# Nanobody design against phosphinothricin acetyltransferase

The target is bacterial phosphinothricin acetyltransferase, an enzyme that inactivates the herbicide phosphinothricin.

Target sequence: MIREMLPTDGPRVLDIYNMGLESRNATFETTVPLWSDWDKNHLKHSRFVWDADGVVIGWVALSPVSARVMYQGVVEVSIYLDTSCVQKGIGSLLMNHVIQSSENHGIWTLYSSVFPENEGTLKLHDKFNFRCIGYREKIAKLDGVWRDTLLLERRSSVVGKD

Starting nanobody: QVQLQESGGGLVQAGGSLKLSCTASGLTRILGGLGWFRQIARKKREFVASISRIFGTTNYLDSVKGRFIISRDDAKNTLYLQMNSLKPEDTAVYYCAASTRLRAISSADEVDYWGQGTQVTVSS

In silico complex, binder last:
Amino acid sequence: MIREMLPTDGPRVLDIYNMGLESRNATFETTVPLWSDWDKNHLKHSRFVWDADGVVIGWVALSPVSARVMYQGVVEVSIYLDTSCVQKGIGSLLMNHVIQSSENHGIWTLYSSVFPENEGTLKLHDKFNFRCIGYREKIAKLDGVWRDTLLLERRSSVVGKD
Amino acid sequence: QVQLQESGGGLVQAGGSLKLSCTASGLTRILGGLGWFRQIARKKREFVASISRIFGTTNYLDSVKGRFIISRDDAKNTLYLQMNSLKPEDTAVYYCAASTRLRAISSADEVDYWGQGTQVTVSS
């Protein structure tokens, strides 16, 4: 079941994030942040977990893309799943829920920066009609290897329509 | 900005083959969907074939399945359409098409960038 993320979920949220780090296919980050840093850097609304009978197995959250006030409706979306999870469709349910919540809070654009090699996340973003707005060739190193990123964007058809 | 330029059109006899090329320039790495459309005079553009650059999936108009093969060369930023067993009804202006979506194109409404077109004429 999807529910709002609680501060008590923090350790599990970071454990799942670490699974993404260890994959070397989700983020350039190589160290897990303190919960207080993670919490500070993500929006207080539109943060959810998938709770499977008391065990959190996935999460979604939003973070600002700019401190400039005119970009308050433009945010980055992050979805992470427990890699041992066998249940299908959890990423889609989390993405759908965060999209609805983001629009209820006046967000008009979701943004993602993804590795082209991460086929699972690419299929997920495609399902929700993200489009490619940019490609960054060899933009940064991960474990000594230059990596590319695709920049993906979803413009709400509801918020800021006119 | 993206620009698409077709080449390889021309006159060919029925049963013959022709290979179209489309070279892309500009911000080509944002193009996830690539494809070919064709236009017979006084009709709207008809979908012919498409490929997703990222997923590798292809779509074909039913009447060209088995005869036409879409492919790409990413190093040359070039999209190809190999047209075999050509028929007079394949005569049209062929357009290269691209979209910023990740999936293969299936309709003209999905196209973000069009080429100028190249004439293919199949004589009986």
């Amino acid at each position: 079941m999807i529910r709002e993320m609680l501060p008590t979920d923090g350790p599990r949220v970071l454990d799942i994030y670490n699974m993404g780090l260890e994959s070397r296919n989700a983020t350039f980050e190589t160290t897990v942040p303190l919960w207080s840093d993670w919490d500070k850097n993500h929006l207080k609304h539109s943060r959810f977990v998938w709770d499977a009978d008391g065990v959190v197995i996935g999460w979604v959250a939003l973070s600002p893309v700019s401190a400039r006030v005119m970009y308050q409706g433009v945010v980055e979306v992050s979805i992470y799943l427990d890699t041992s999870c066998v249940q299908k469709g959890i990423g889609s349910l989390l993405m759908n829920h965060v999209i609805q919540s983001s629009e209820n809070h006046g967000i008009w654009t979701l943004y993602s920066s993804v590795f082209p090699e991460n086929e699972g996340t690419l299929k997920l973003h495609d399902k929700f009609n993200f489009r490619c707005i940019g490609y960054r060739e060899k933009i940064a190193k991960l474990d000594g290897v230059w990596r590319d990123t695709l920049l993906l964007e979803r413009r709400s058809s509801v918020v800021g329509k006119d | 900005q993206v620009q698409l330029q077709e080449s390889g059109g021309g006159l060919v006899q029925a049963g013959g083959s022709l290979k179209l090329s489309c070279t892309a320039s500009g911000l080509t790495r944002i193009l996830g969907g690539l494809g070919w459309f064709r236009q017979i005079a006084r009709k709207k553009r008809e979908f012919v074939a498409s490929i997703s650059r990222i997923f590798g999936t292809t779509n074909y108009l039913d009447s060209v399945k088995g005869r036409f093969i879409i492919s790409r060369d990413d190093a040359k930023n070039t999209l190809y359409l190999q047209m075999n067993s050509l028929k007079p009804e394949d005569t049209a202006v062929y357009y290269c098409a691209a979209s910023t979506r990740l999936r293969a194109i299936s309709s003209a409404d999905e196209v973000d960038y069009w080429g100028q077109g190249t004439q293919v004429t199949v004589s009986s």

The site spans a helix bearing target L122, K123, D126 and K127, a loop with N129 and F130, and a strand running from R131 to Y135. Target P116, E137, L150 and L152 lie around it. Numbering is sequential along each chain and follows no antibody scheme.

At the start, the binder's CDR1 meets the strand through R29 and I30, and F55 of CDR2 rests on the helix. CDR3 residues T100 to R103 reach across strand, loop and helix. All structures here are computed, so every effect on binding is a prediction, not a measurement.

## CDR3 along the target's loop and strand

Round 1 makes R101L, which is predicted to bind far more tightly. The binder's arginine hydrogen-bonds to target N129, whereas leucine lies against both N129 and R131, and binder T100 gains a hydrogen bond to R131. Removing a positive charge beside a target arginine probably helps, as does offering it a nonpolar surface. R101L enters the running best.

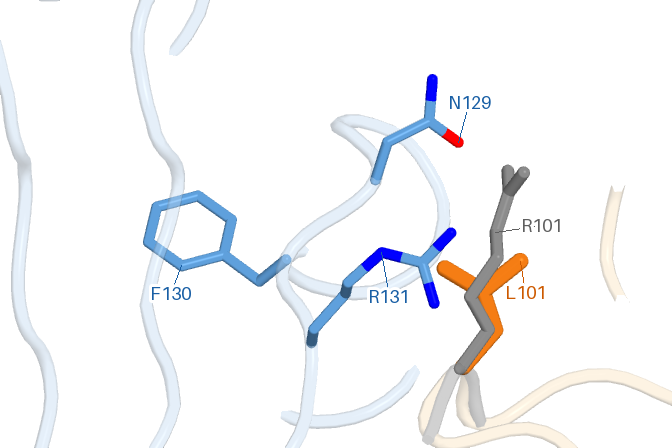
R101L beside target N129, F130 and R131, with the old side chain gray, the new one orange and target residues blue. Here and below, any dashes link polar atoms that lie close in one sampled model; the description keeps to bonds found in a majority of the models.

In round 2, G32Y+L101G is predicted to be severely damaging. Binder G32 has no lasting contact to lose, but L101 covers target N129 and R131, and the variant cannot be placed reliably. Added bulk in CDR1 or lost packing in CDR3 could be responsible, and this pair cannot separate the two.

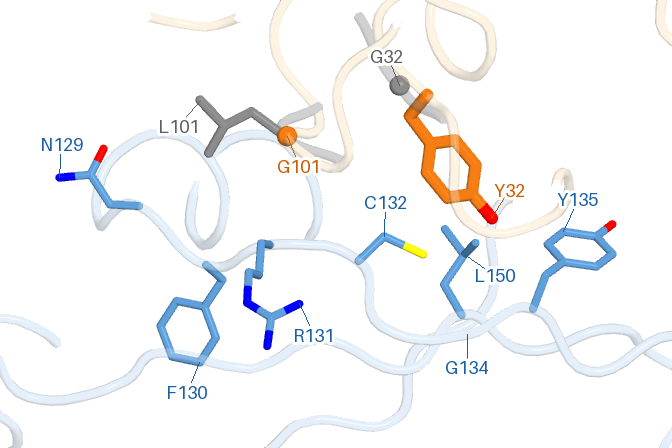
G32Y+L101G with target N129, R131, C132 and nearby residues.

T100I, in round 3, is much less likely to bind, by the model. Binder T100 hydrogen-bonds to target R131 and pairs its backbone with that of C132, while the isoleucine variant has no dependable pose. Isoleucine keeps the branched shape but is larger and lacks the hydroxyl, which suggests that a small polar group matters here.

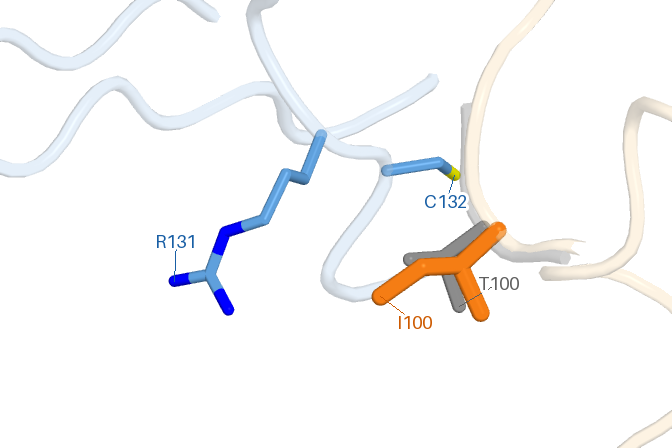
T100I beside target R131 and C132.

## CDR3 away from the target

Round 4 brings I105P+S106T, and the pair is predicted to be advantageous. Neither binder position touches the target consistently before or after, so the contacts do not explain the gain. Proline may restrain the loop, but neither mutation can be credited alone. Both are carried forward.

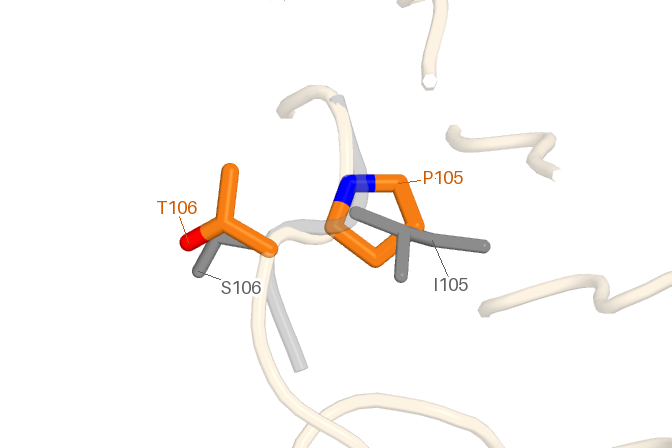
I105P+S106T, with no target residue close enough to draw.

A108V is predicted to be tolerated in round 5, with essentially no change. Alanine and valine both stay clear of the target, so the extra nonpolar bulk has nothing there to bury. The running best keeps A108.

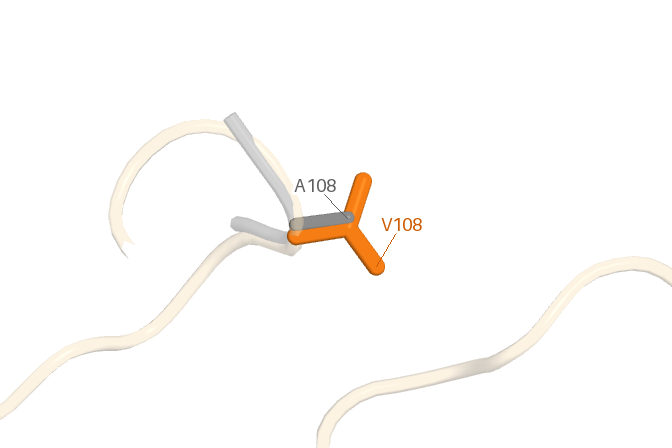
A108V, with no target residue close enough to draw.

## The helix face and the strand beside it

Round 6 tries F55H, and predicted binding is far weaker. Binder F55 spreads over target L122, K123 and D126, but histidine reaches only K123. Binder L102 also leaves target L122 and touches H125. The smaller, more polar ring seems a poor cover for this leucine.

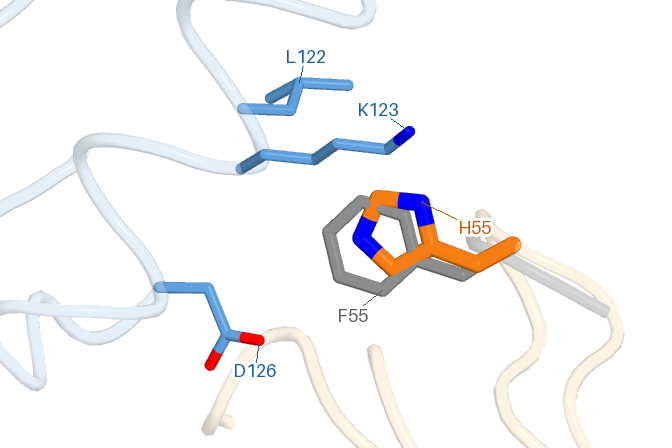
F55H against target L122, K123 and D126.

With T100Y in round 7, the model finds binding much less likely. The binder's backbone still pairs with target C132, but the hydrogen bond to R131 gives way to packing, and binder L101 loses its own contact with R131. Tyrosine's hydroxyl sits at the end of a large ring, probably too far out to replace threonine's.

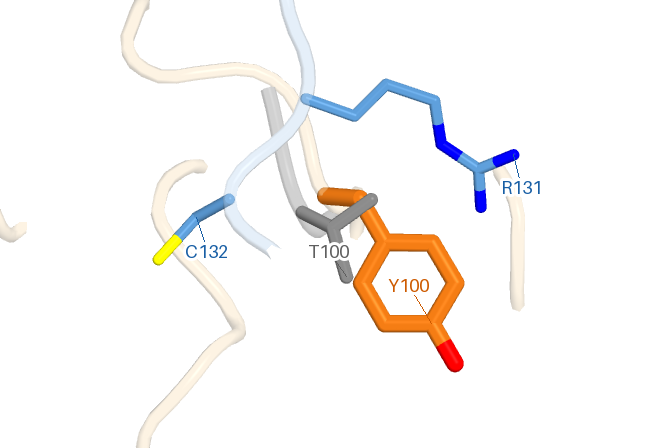
T100Y beside target R131 and C132.

Round 8 combines R29K+F55D and is predicted to be highly damaging. At binder position 29, lysine still leans on target Y135 but drops arginine's hydrogen bond to it. At position 55, aspartate trades the ring's broad helix contact for a salt bridge to target K123. Leaving L122 uncovered would echo F55H, though either mutation may contribute.

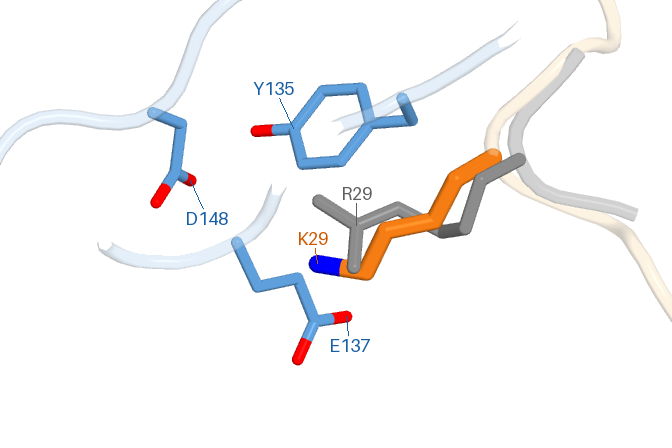
R29K near target Y135, E137 and D148.

R103K, in round 9, is predicted to bind far more weakly. Binder R103 lies against target D126, forms a salt bridge with it, shares hydrogen bonds with it that involve the backbones, and also hydrogen-bonds to N129. With lysine, no trustworthy pose emerges. Charge alone is apparently insufficient without arginine's flat guanidinium group, which can donate hydrogen bonds in several directions.

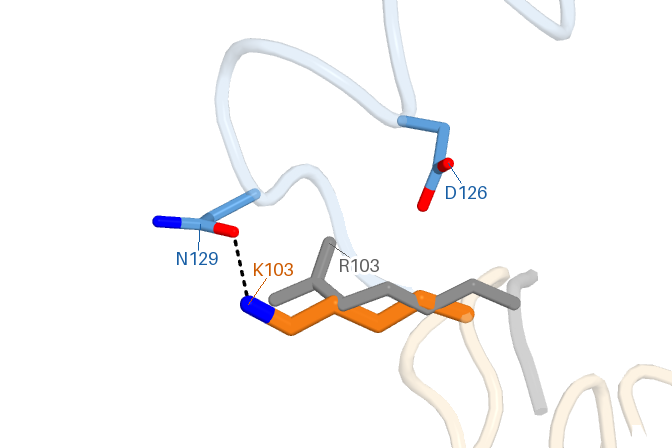
R103K beside target D126 and N129.

Round 10 makes T100D, for a large predicted loss in binding. Aspartate keeps the backbone pairing with target C132 and replaces the hydrogen bond to R131 with packing and a salt bridge. Elsewhere, binder R29 leaves target Y135 and I30 leaves C132, while binder L31 reaches C132 and I54 reaches L150. The charge pair looks attractive but comes with a rearranged CDR1. Threonine's small, neutral hydroxyl seems to suit this spot better than isoleucine, tyrosine or aspartate.

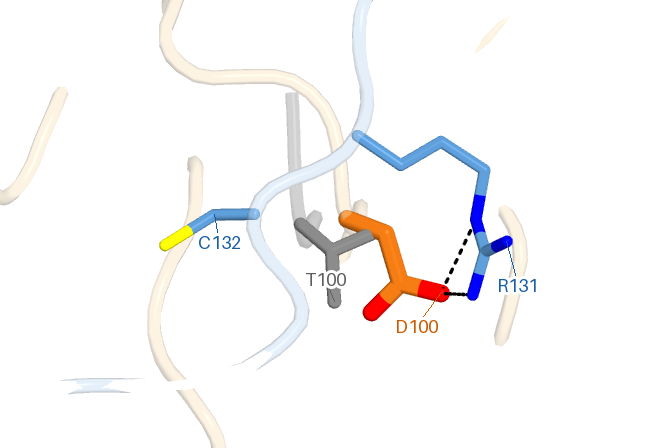
T100D beside target R131 and C132.

In round 11, L101G on its own is predicted to be severely damaging. The side chain that covers target N129 and R131 is gone, and the model cannot settle on a complex. Lost packing and a more flexible loop are both plausible causes. This mutation is enough to account for round 2, leaving the effect of G32Y unknown.

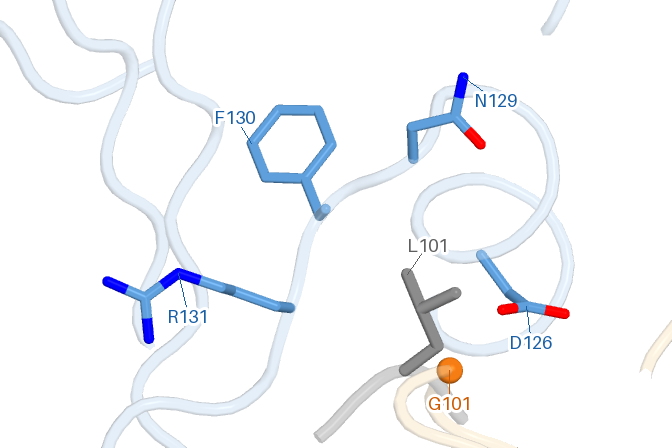
L101G with target D126, N129, F130 and R131.

F55Y follows in round 12 and is far less likely to bind, by the model. Tyrosine keeps contact with target K123 and adds hydrogen bonds to D126 and the backbone of L122. However, the ring no longer packs against L122 or D126, and binder R103 loses its backbone hydrogen bond to D126. The new polar contacts apparently do not repay the displaced packing.

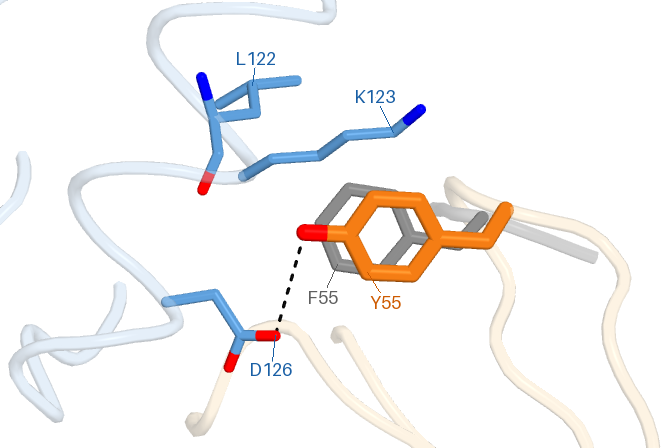
F55Y against target L122, K123 and D126.

## The loop flanks and the CDR3 core

Round 13 tests T28V+D109E, which is predicted to be tolerated, with no clear gain or loss. Both binder positions remain out of regular contact with the target, and the changes preserve shape at one and charge at the other. Neither is carried forward.

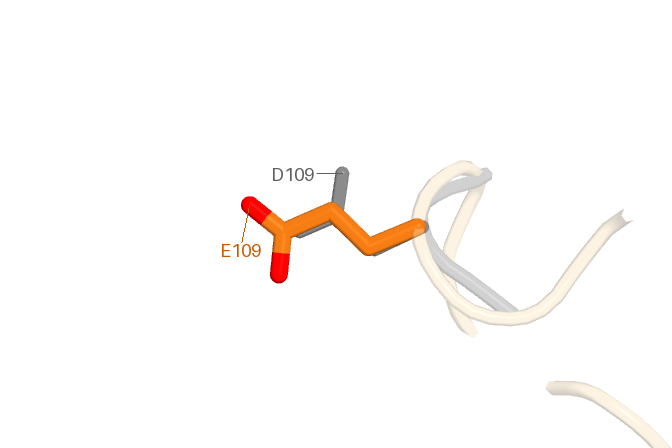
D109E, with no target residue close enough to draw.

For R103A in round 14, predicted binding is much weaker. Alanine cannot supply the salt bridge to target D126 or reach out to N129, and the pose becomes uncertain. Together with R103K, this points to a need for arginine itself.

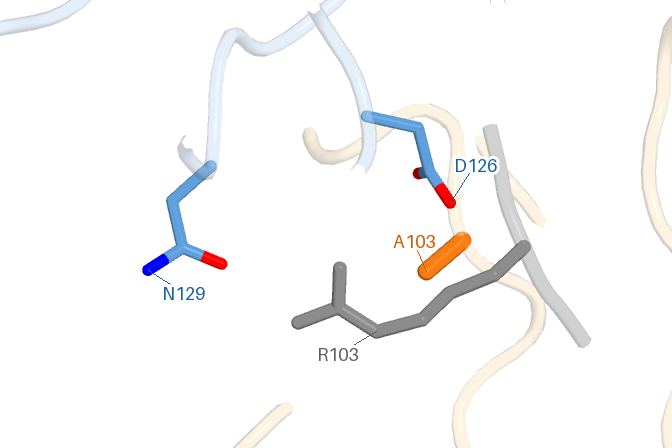
R103A beside target D126 and N129.

S99T+L102G, in round 15, is predicted to be highly damaging. Binder S99 only grazes target R131, whereas L102 nestles among L122, D126 and L152, and the variant yields no reliable complex. Emptying that largely hydrophobic spot is the likelier cause, but neither mutation is tested alone.

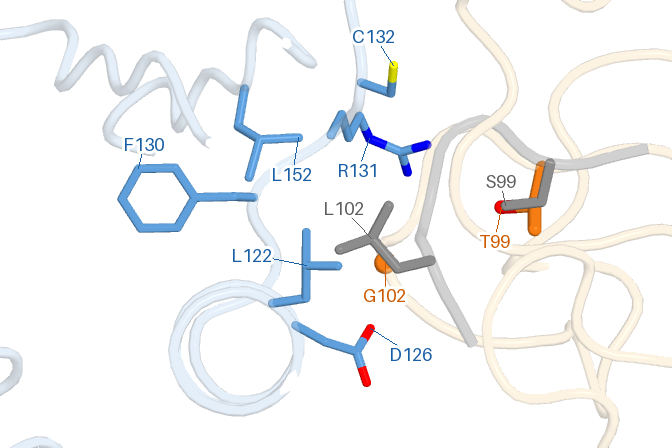
S99T+L102G laid onto the earlier design's pose, with target L122, D126, R131, L152 and nearby residues.

Round 16 makes D112A, which is predicted to bind more weakly. Binder D112 forms a salt bridge with target R131, and alanine makes no lasting contact. The loss is clear but smaller than those at positions 100 to 103, suggesting a supporting role for this charge pair.

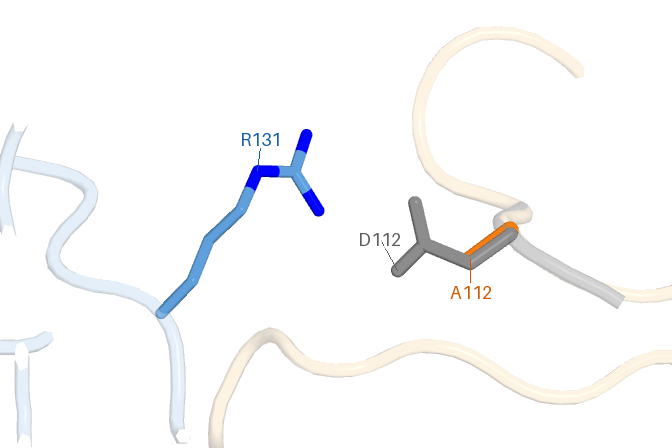
D112A near target R131.

## CDR1 and CDR2 on either side of the site

In round 17, G32Q is predicted to be advantageous. Glycine offers the target no side chain, while glutamine settles against C132. Binder I54 also gains contact with target P116, although binder R29 gives up its hydrogen bond to Y135. The added packing plausibly outweighs that loss, and G32Q joins the running best.

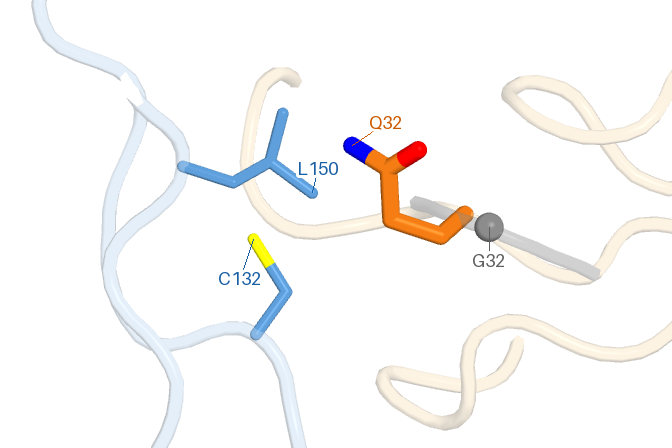
G32Q beside target C132 and L150.

Round 18 tries F55K, and the model rates binding as much less likely. Lysine abandons target L122, K123 and D126 for a salt bridge with E119. Binder L102 shifts from target L122 to H125, I54 loses P116, and R103 loses its backbone hydrogen bond to D126. Every replacement at position 55 gives up packing against L122, which is probably their shared weakness.

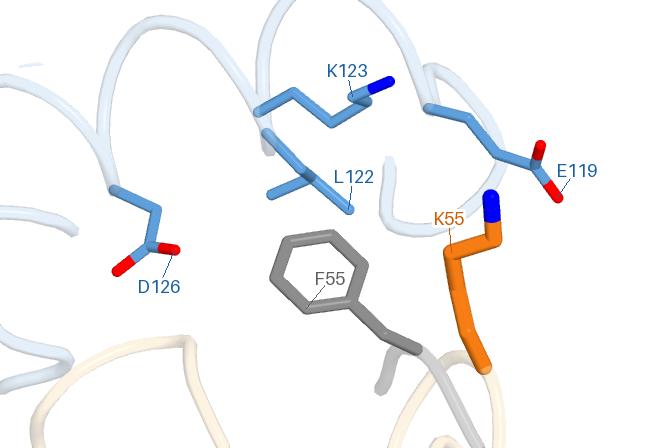
F55K with target E119, L122, K123 and D126.

## The overall best design

The best design carries G32Q+R101L+I105P+S106T. It is predicted to bind far more tightly than the starting nanobody, and its interface is modelled with confidence.

Final sequence: QVQLQESGGGLVQAGGSLKLSCTASGLTRILQGLGWFRQIARKKREFVASISRIFGTTNYLDSVKGRFIISRDDAKNTLYLQMNSLKPEDTAVYYCAASTLLRAPTSADEVDYWGQGTQVTVSS

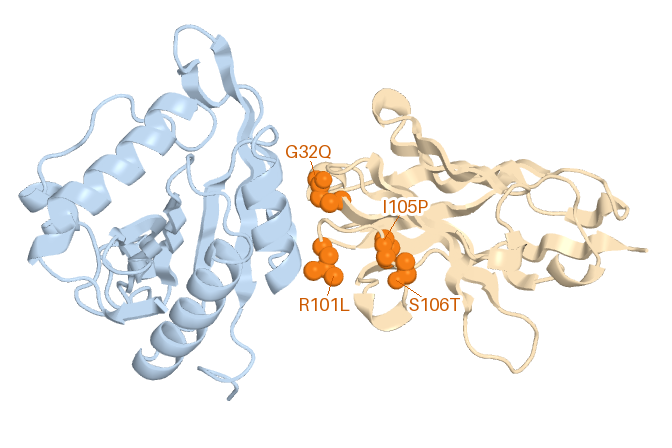
The final complex, with the target pale blue, the binder pale orange and side chains that differ from the start as orange spheres.

## What this target wants from a binder

On the helix, the predictions favor nonpolar cover for target L122, supplied by phenylalanine at binder position 55. Leucine at 102 shares this job and reaches target L152, though its evidence comes from a paired mutation. Arginine at binder position 103 is preferred for engaging target D126 and N129.

Around target R131, the predictions favor threonine at binder position 100, leucine at 101 and aspartate at 112. These provide a hydrogen bond, a nonpolar surface and an opposing charge, while the backbone of T100 pairs with target C132. Glutamine at 32 adds useful packing against C132. Binder R29 ends up against target Y135 and E137, and I30 against C132 and I133, but neither is tested alone.

Away from the target, P105 and T106 are favored as a pair, and binder positions 28, 108 and 109 accept the conservative changes tried. The predictions argue against polar or charged replacements for F55, a larger or charged residue at 100, glycine or arginine at 101, and lysine or alanine at 103. In these models, a new salt bridge or hydrogen bond does not pay when it displaces established contacts.